# Side-chain changes in a minibinder against a GrpB family protein

The target is a GrpB family protein.

Target sequence: MTREVRVVPYDNNWPNLFQQEVTRISNVLWREIVSVHHIGSTSIPGMSAKPIIDILLEVKDISEIDNYNNEMIALGYEPRGELGIPGRRYFSREELKDVRTHHVHTYQTDNIELERHLAFRDYMITHPDDVQVYSELKMVLARRFQWYIDGYISGKHLYMERMEKVAIEWYRSRDSYVNS

Starting binder sequence: ESPYEFLEKYKDEFKKDPELNRVREAMKEILEEAKEKAKKSGKSGKKSKSLKRKEAAILRNLRGLLKYN

Predicted starting complex, target first:
Amino acid sequence: MTREVRVVPYDNNWPNLFQQEVTRISNVLWREIVSVHHIGSTSIPGMSAKPIIDILLEVKDISEIDNYNNEMIALGYEPRGELGIPGRRYFSREELKDVRTHHVHTYQTDNIELERHLAFRDYMITHPDDVQVYSELKMVLARRFQWYIDGYISGKHLYMERMEKVAIEWYRSRDSYVNS
Amino acid sequence: ESPYEFLEKYKDEFKKDPELNRVREAMKEILEEAKEKAKKSGKSGKKSKSLKRKEAAILRNLRGLLKYN
């Protein structure tokens, strides 16, 4: 199955779309939510990306989140369970069939995955030259692998995987200084 | 160390993994495009500040790609 990759320039409306959806989700999950964050490429000014709003939810008790699946379905989400990451509850929303618009990544307080998401976002926000390089990398990969989508996907994911490790190392250095 | 020197020095490390090599080739293309853009706008023949910043960011990224390989 061949799917076209659409990467668009950063849209200043993305933060508003995030806030609108947070309101909807919070009305359902208010009992469980500790914190909510905009994450992923659409949370990073200047980042070219697929226009998908990634939302990070920190909750008190991840096991309780399954009790809200019907309410999340009523908001238009598909509950996806852990989807390969133990301790996660993942929800996806599409506005039209196969047009993904939102991802919700839900983790319990102190889950290490919270750090991974926040570190990458914060690293990129404070390193605009890296934002430019990553945006250009996505465009070059899209041109080179227009007819071989697996080449685009794997190159982009490999870059992200390695840069998340760079970001975590950076984040822990700053967090240690700030907290001490 | 320049990103070009780094890419050549560690060429074999990138080539061990086809996915890593795809990123290597893409980074080379980004560098070449940046150099051509700087030449078209170039004055004294010195590297522009924009090109130097991009080269530094790419080198940092390339080091990160191999550090966690």

All structures and binding outcomes described here are computed predictions rather than measurements.

## 1. K54R and R60L

The binder with K54R and R60L is predicted to bind far more weakly than the starting design, which remains the working design. Both changes lie in the binder's third helix. Arg54 preserves the lysine's salt bridge to the target's Glu136, but uncharged Leu60 cannot replace the arginine's bridge to the target's Asp130. That lost pairing is the likelier cause, although the changes are not tested separately.

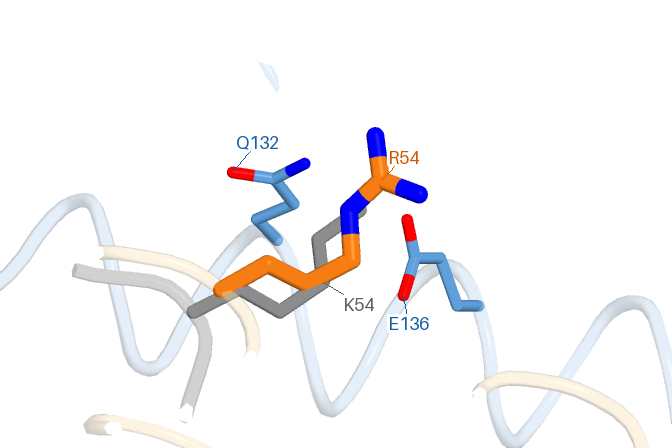
K54R is shown near the target's Gln132 and Glu136, with the old side chain in gray, the new in orange and target residues in blue. In every panel, a dashed line is a polar contact in that particular model; the text follows the consensus of the predictions, so the two can differ.

## 2. E25K, M27Q and I58Q

Given E25K, M27Q and I58Q, the variant is expected to fall far short of the working design. In the binder's second helix, Glu25 pairs with the target's Arg144, which a lysine would repel. Binder residues Met27 and Ile58 both rest against the target's Val133, a nonpolar surface poorly suited to glutamine. The variant has no reliable modelled placement, so these explanations are inferred from the original contacts.

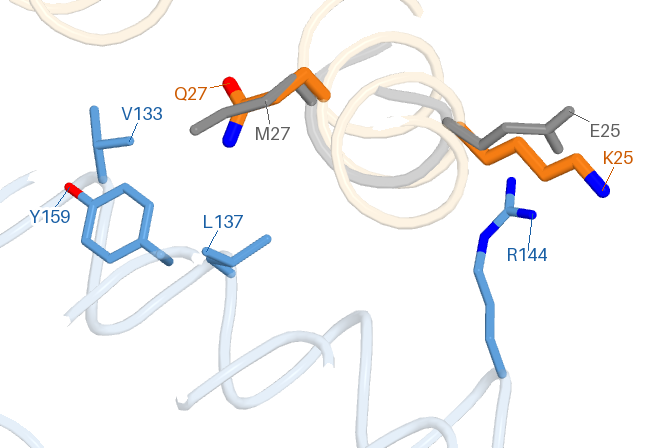
M27Q and E25K are overlaid on the earlier pose, beside the target's Val133, Arg144 and Tyr159.

## 3. E29S and L65Y

If the binder carries E29S and L65Y, it is predicted to bind much less strongly, and its position on the target becomes uncertain. Binder Glu29 lies against the target's Val140 and forms salt bridges with Arg143 and Arg144; serine has neither the reach nor the charge for this. Binder Leu65, in the third helix, sits against the target's Tyr159 and Arg162, where a tyrosine may be too bulky.

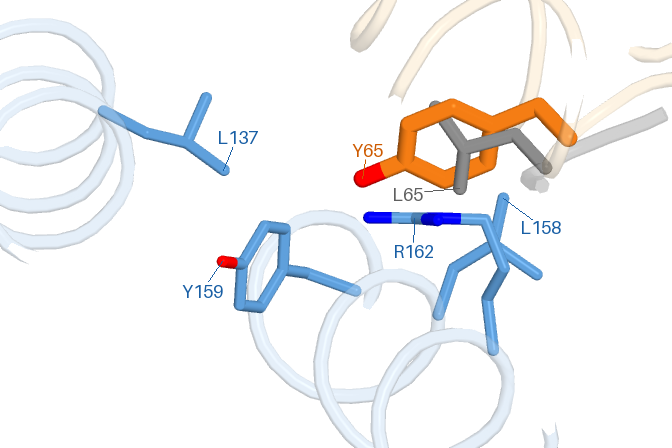
L65Y is shown with the target's Leu158, Tyr159 and Arg162.

## 4. E19A, A26K and N69Y

For the variant with E19A, A26K and N69Y, predicted affinity declines sharply, and no dependable arrangement emerges. In the working design, Glu19 touches the target's Ser154, Ala26 lies against its Val140, and the terminal Asn69 hydrogen-bonds to its Arg162. Placing a long, charged lysine where a methyl group meets a nonpolar surface is plausibly the most disruptive change.

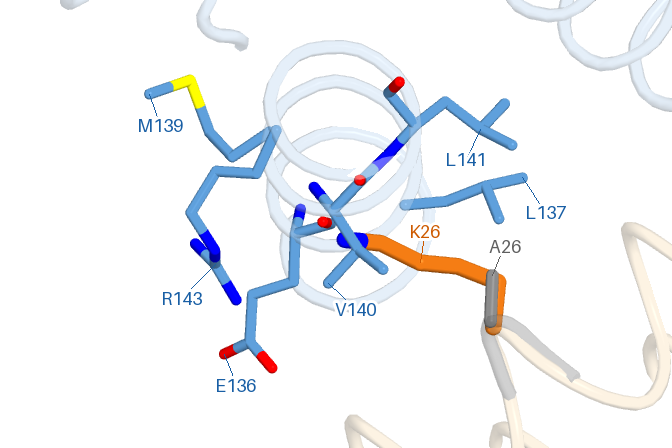
A26K is overlaid on the earlier pose, near the target's Leu137, Val140 and Leu141.

## 5. E29R, I30V and N61I

Together, E29R, I30V and N61I are predicted to be strongly affinity-reducing. The complex cannot be modelled with confidence, but the original contacts suggest reasons. Binder Arg29 would bring positive charge to the target's Arg143 and Arg144. Binder Ile61 cannot make the asparagine's hydrogen bonds to the target's Asp130 and Tyr159. Valine merely shortens the binder side chain facing the target's Glu136 and Leu137.

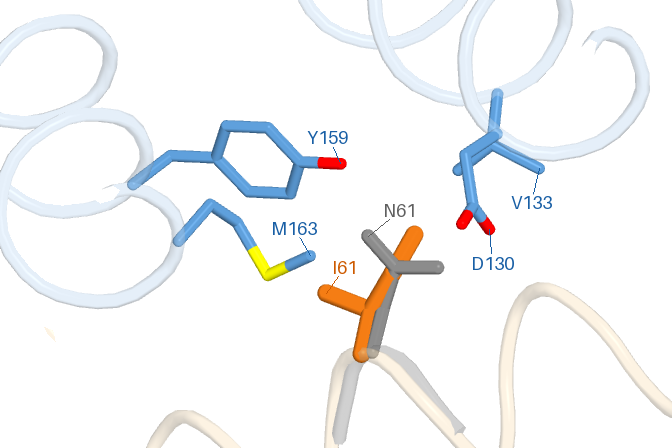
N61I is overlaid on the earlier pose, among the target's Asp130, Tyr159 and Met163.

## 6. E19M and I30L

E19M with I30L amounts to a large setback in predicted binding. Binder Met19 still touches the target's Ser154, and Leu30 keeps the isoleucine's contacts with the target's Glu136 and Leu137 while also reaching Val140. Farther away, binder Asn69 loses its hydrogen bond to the target's Arg162. These modest differences do not explain so large a decline.

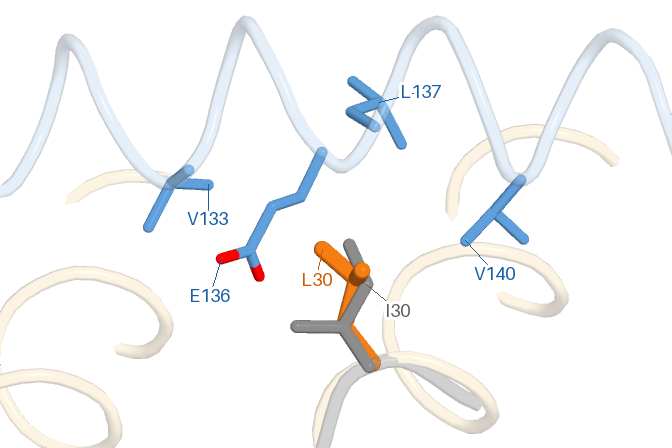
I30L is shown with the target's Glu136, Leu137 and Val140.

## 7. L20M and E33D

The binder with L20M and E33D roughly matches the working design in predicted binding, and the changes are not kept. Methionine takes over the leucine's nonpolar contact with the target's Leu158. Binder Asp33, shorter than glutamate, no longer holds the salt bridge to the target's Arg143. That bridge appears dispensable, perhaps because binder Glu29 pairs with the same arginine.

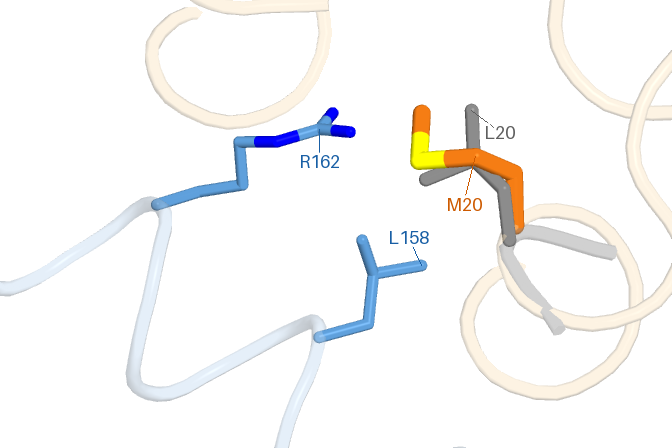
L20M is shown beside the target's Leu158 and Arg162.

## 8. R22A, A26L and L65D

Given R22A, A26L and L65D, the variant is expected to bind far less well than the working design, with no trustworthy placement. Alanine removes most of the binder side chain that lies against the target's Phe145. Binder Leu26 adds bulk facing the target's Val140, while Asp65 puts a charge against the ring of the target's Tyr159. Any of these could spoil the fit.

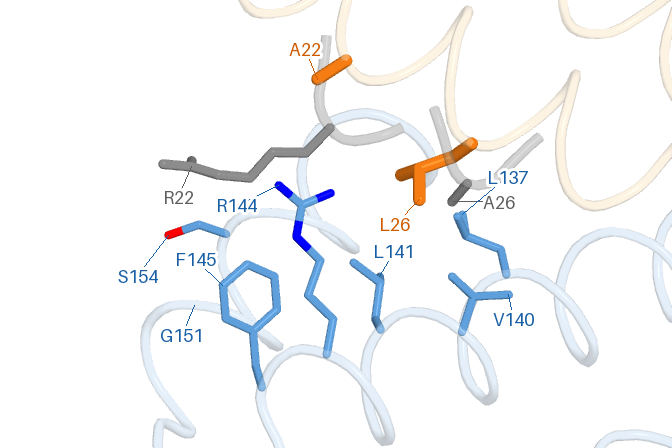
A26L and R22A are shown with the target's Val140, Leu141 and Phe145.

## 9. R22I and I30V

If the binder carries R22I and I30V, it is predicted to bind more strongly, and this variant becomes the working design. Binder Ile22 keeps the contact with the target's Phe145 and adds Gly155, a surface that plausibly suits a compact hydrophobic group better than arginine. Binder Val30 retains the target's Glu136 but gives up Leu137.

Nearby, binder Met27 now reaches the target's Leu137 and Ala26 meets its Leu141, suggesting that the second helix settles more closely. Neither change can be credited alone, but the decline in variant 5 is evidently not an inevitable result of I30V.

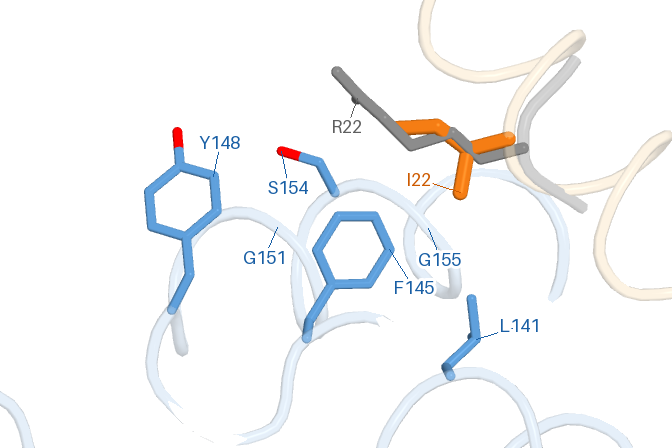
R22I is shown with the target's Leu141, Phe145 and Gly155.

## 10. A26Y and R53F

For the variant with A26Y and R53F, predicted affinity drops steeply, and the binding position is unresolved. Tyrosine probably cannot fit where binder Ala26 meets the target's Leu141, consistent with the earlier variants carrying lysine or leucine there. In the third helix, phenylalanine also removes the charge that lets binder Arg53 pair with the target's Asp129.

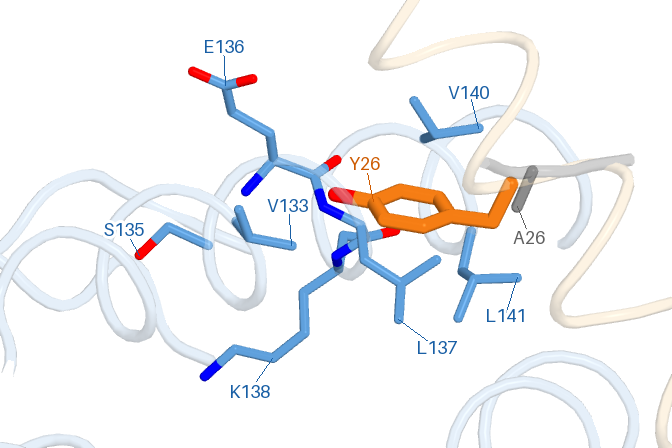
A26Y is overlaid on the earlier pose, near the target's Leu137, Val140 and Leu141.

## 11. E19V, K54F and L65A

The combination of E19V, K54F and L65A is predicted to reduce affinity greatly. Binder Val19 preserves contact with the target's Ser154 and Leu158. Binder Phe54 lies across the target's Gln132, Val133 and Glu136 but forfeits the salt bridge to Glu136.

Binder Ala65 only grazes a target patch that leucine covers, formed by Leu158, Tyr159 and Arg162. Binder Met27 also loses the target's Tyr159, and Asn61 loses its hydrogen bonds. Removing the leucine may therefore loosen this whole region.

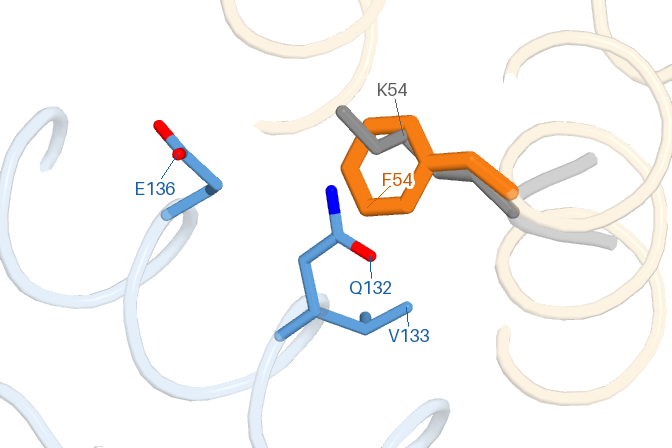
K54F is shown with the target's Gln132, Val133 and Glu136.

## 12. L20Y, I58A and N61F

L20Y, I58A and N61F together bring an improvement in predicted binding, and all are carried into the working design. Binder Tyr20 maintains the contact with the target's Leu158, whereas Ala58 scarcely reaches the target's Val133. Binder Phe61 trades the asparagine's hydrogen bonds for packing against the target's Tyr159, Arg162 and Met163.

A broad ring may suit that patch better than the isoleucine of variant 5, and shrinking position 58, one helical turn away, may give it room. The individual contributions remain unresolved.

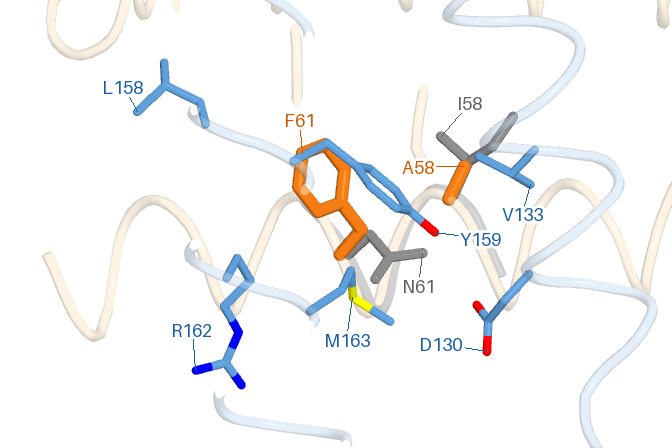
N61F and I58A are shown with the target's Val133, Tyr159, Arg162 and Met163.

## 13. K16A and K54F

The binder with K16A and K54F is predicted to perform about as well as the working design, which is retained. Position 16, in the binder's first helix, makes no lasting target contact with either residue. Binder Phe54 again exchanges the salt bridge to the target's Glu136 for packing that extends to Val133. This trade appears roughly even, pointing to the other changes, especially L65A, as the cause of the decline in variant 11.

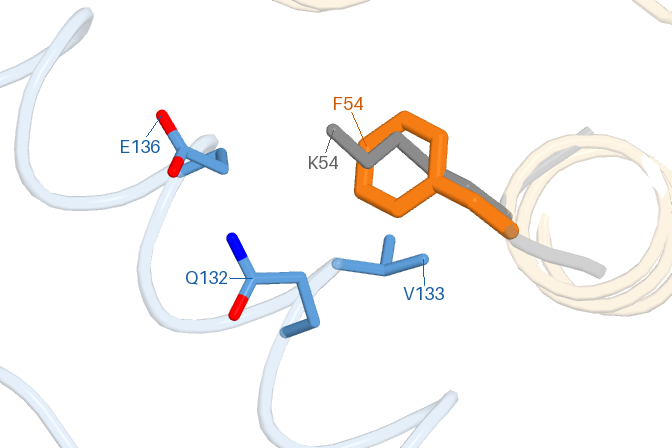
K54F is shown against the target's Gln132, Val133 and Glu136.

## 14. E19Q and R60K

Given E19Q and R60K, the variant is expected to roughly equal the working design and is not adopted. Binder Gln19 keeps the contacts with the target's Ser154 and Leu158 and adds a hydrogen bond to the Ser154 backbone. Binder Lys60 preserves the salt bridge to the target's Asp130 and hydrogen-bonds to its Tyr123. Compared with the leucine of variant 1, this suggests that positive charge is what position 60 needs.

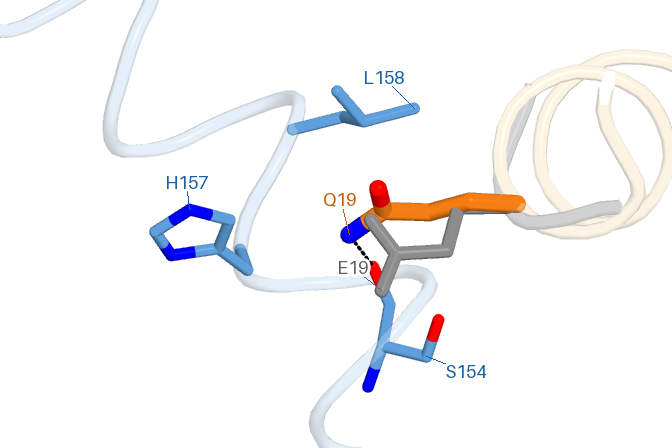
E19Q is shown with the target's Ser154, His157 and Leu158.

## 15. A26K and A57F

If the binder carries A26K and A57F, it is predicted to bind much more weakly, and no convincing placement is found. Binder Ala26 faces the target's Leu141, and Ala57, in the third helix, faces its Asp129. Alanine contacts imply a close approach, so either larger side chain could push the surfaces apart.

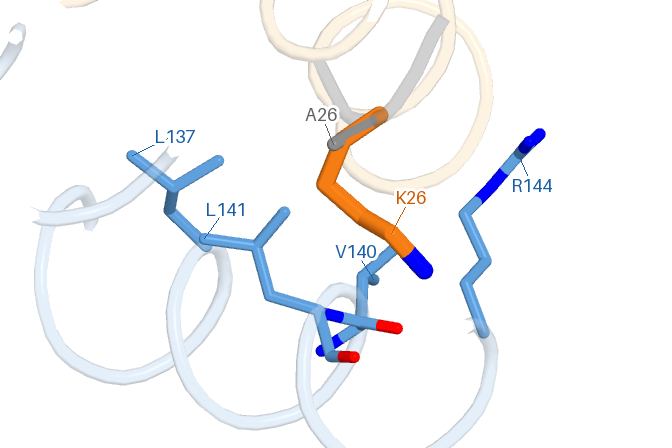
A26K is overlaid on the earlier pose, beside the target's Val140, Leu141 and Arg144.

## 16. R53H and F61K

For the variant with R53H and F61K, predicted affinity falls markedly, again without a well-defined complex. Histidine is shorter than arginine and mostly uncharged, making it a poor substitute in the salt bridge to the target's Asp129. Lysine removes the binder's ring from the target's Tyr159 and Met163 and would place positive charge beside its Arg162.

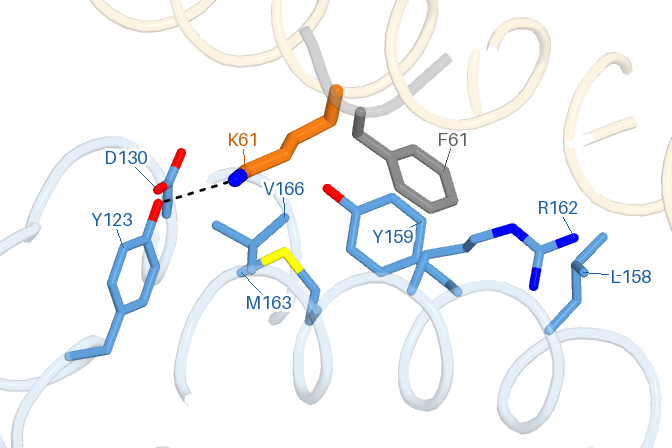
F61K is shown with the target's Tyr159, Arg162 and Met163.

## The final design

The best design is variant 12, which combines L20Y, R22I, I30V, I58A and N61F. It is predicted to bind far better than the starting design, and its interface is modelled with confidence.

Final binder sequence: ESPYEFLEKYKDEFKKDPEYNIVREAMKEVLEEAKEKAKKSGKSGKKSKSLKRKEAAALRFLRGLLKYN

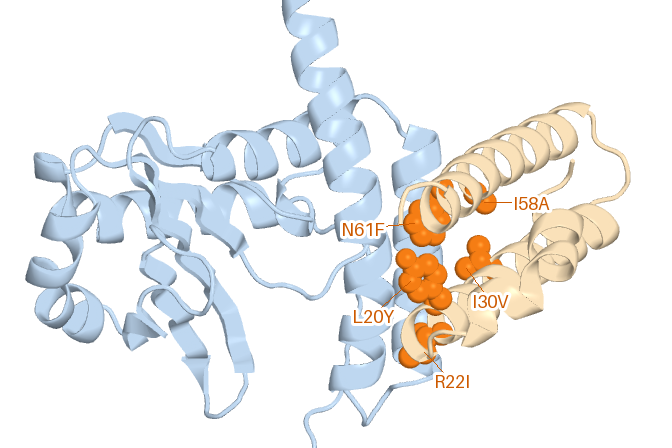
The final complex shows the target in pale blue, the binder in pale orange and the side chains that differ from the start as orange spheres.

## What the target wants from a binder

The predictions favor a largely nonpolar core on the binder's second and third helices. Ile22 covers the target's Phe145, Val23 its Gly155 and Leu158, Met27 its Val133 and Leu137, and Val30 its Glu136 and Val140. An aromatic ring at binder position 61, accompanied by alanine at 58, suits the target's Tyr159, Arg162 and Met163. The target's Leu158 accepts leucine, methionine or tyrosine from position 20.

Around this core, the predictions favor complementary charge: glutamates at binder positions 25 and 29 for the target's Arg143 and Arg144, and basic residues at 53 and 60 for its Asp129 and Asp130. The salt bridges from binder positions 33 and 54 appear more negotiable.

Since every variant combines changes, these preferences are inferences. The most consistent cautions are to avoid enlarging binder Ala26, replacing Leu65, removing the favored charges, or putting polar groups into the nonpolar core.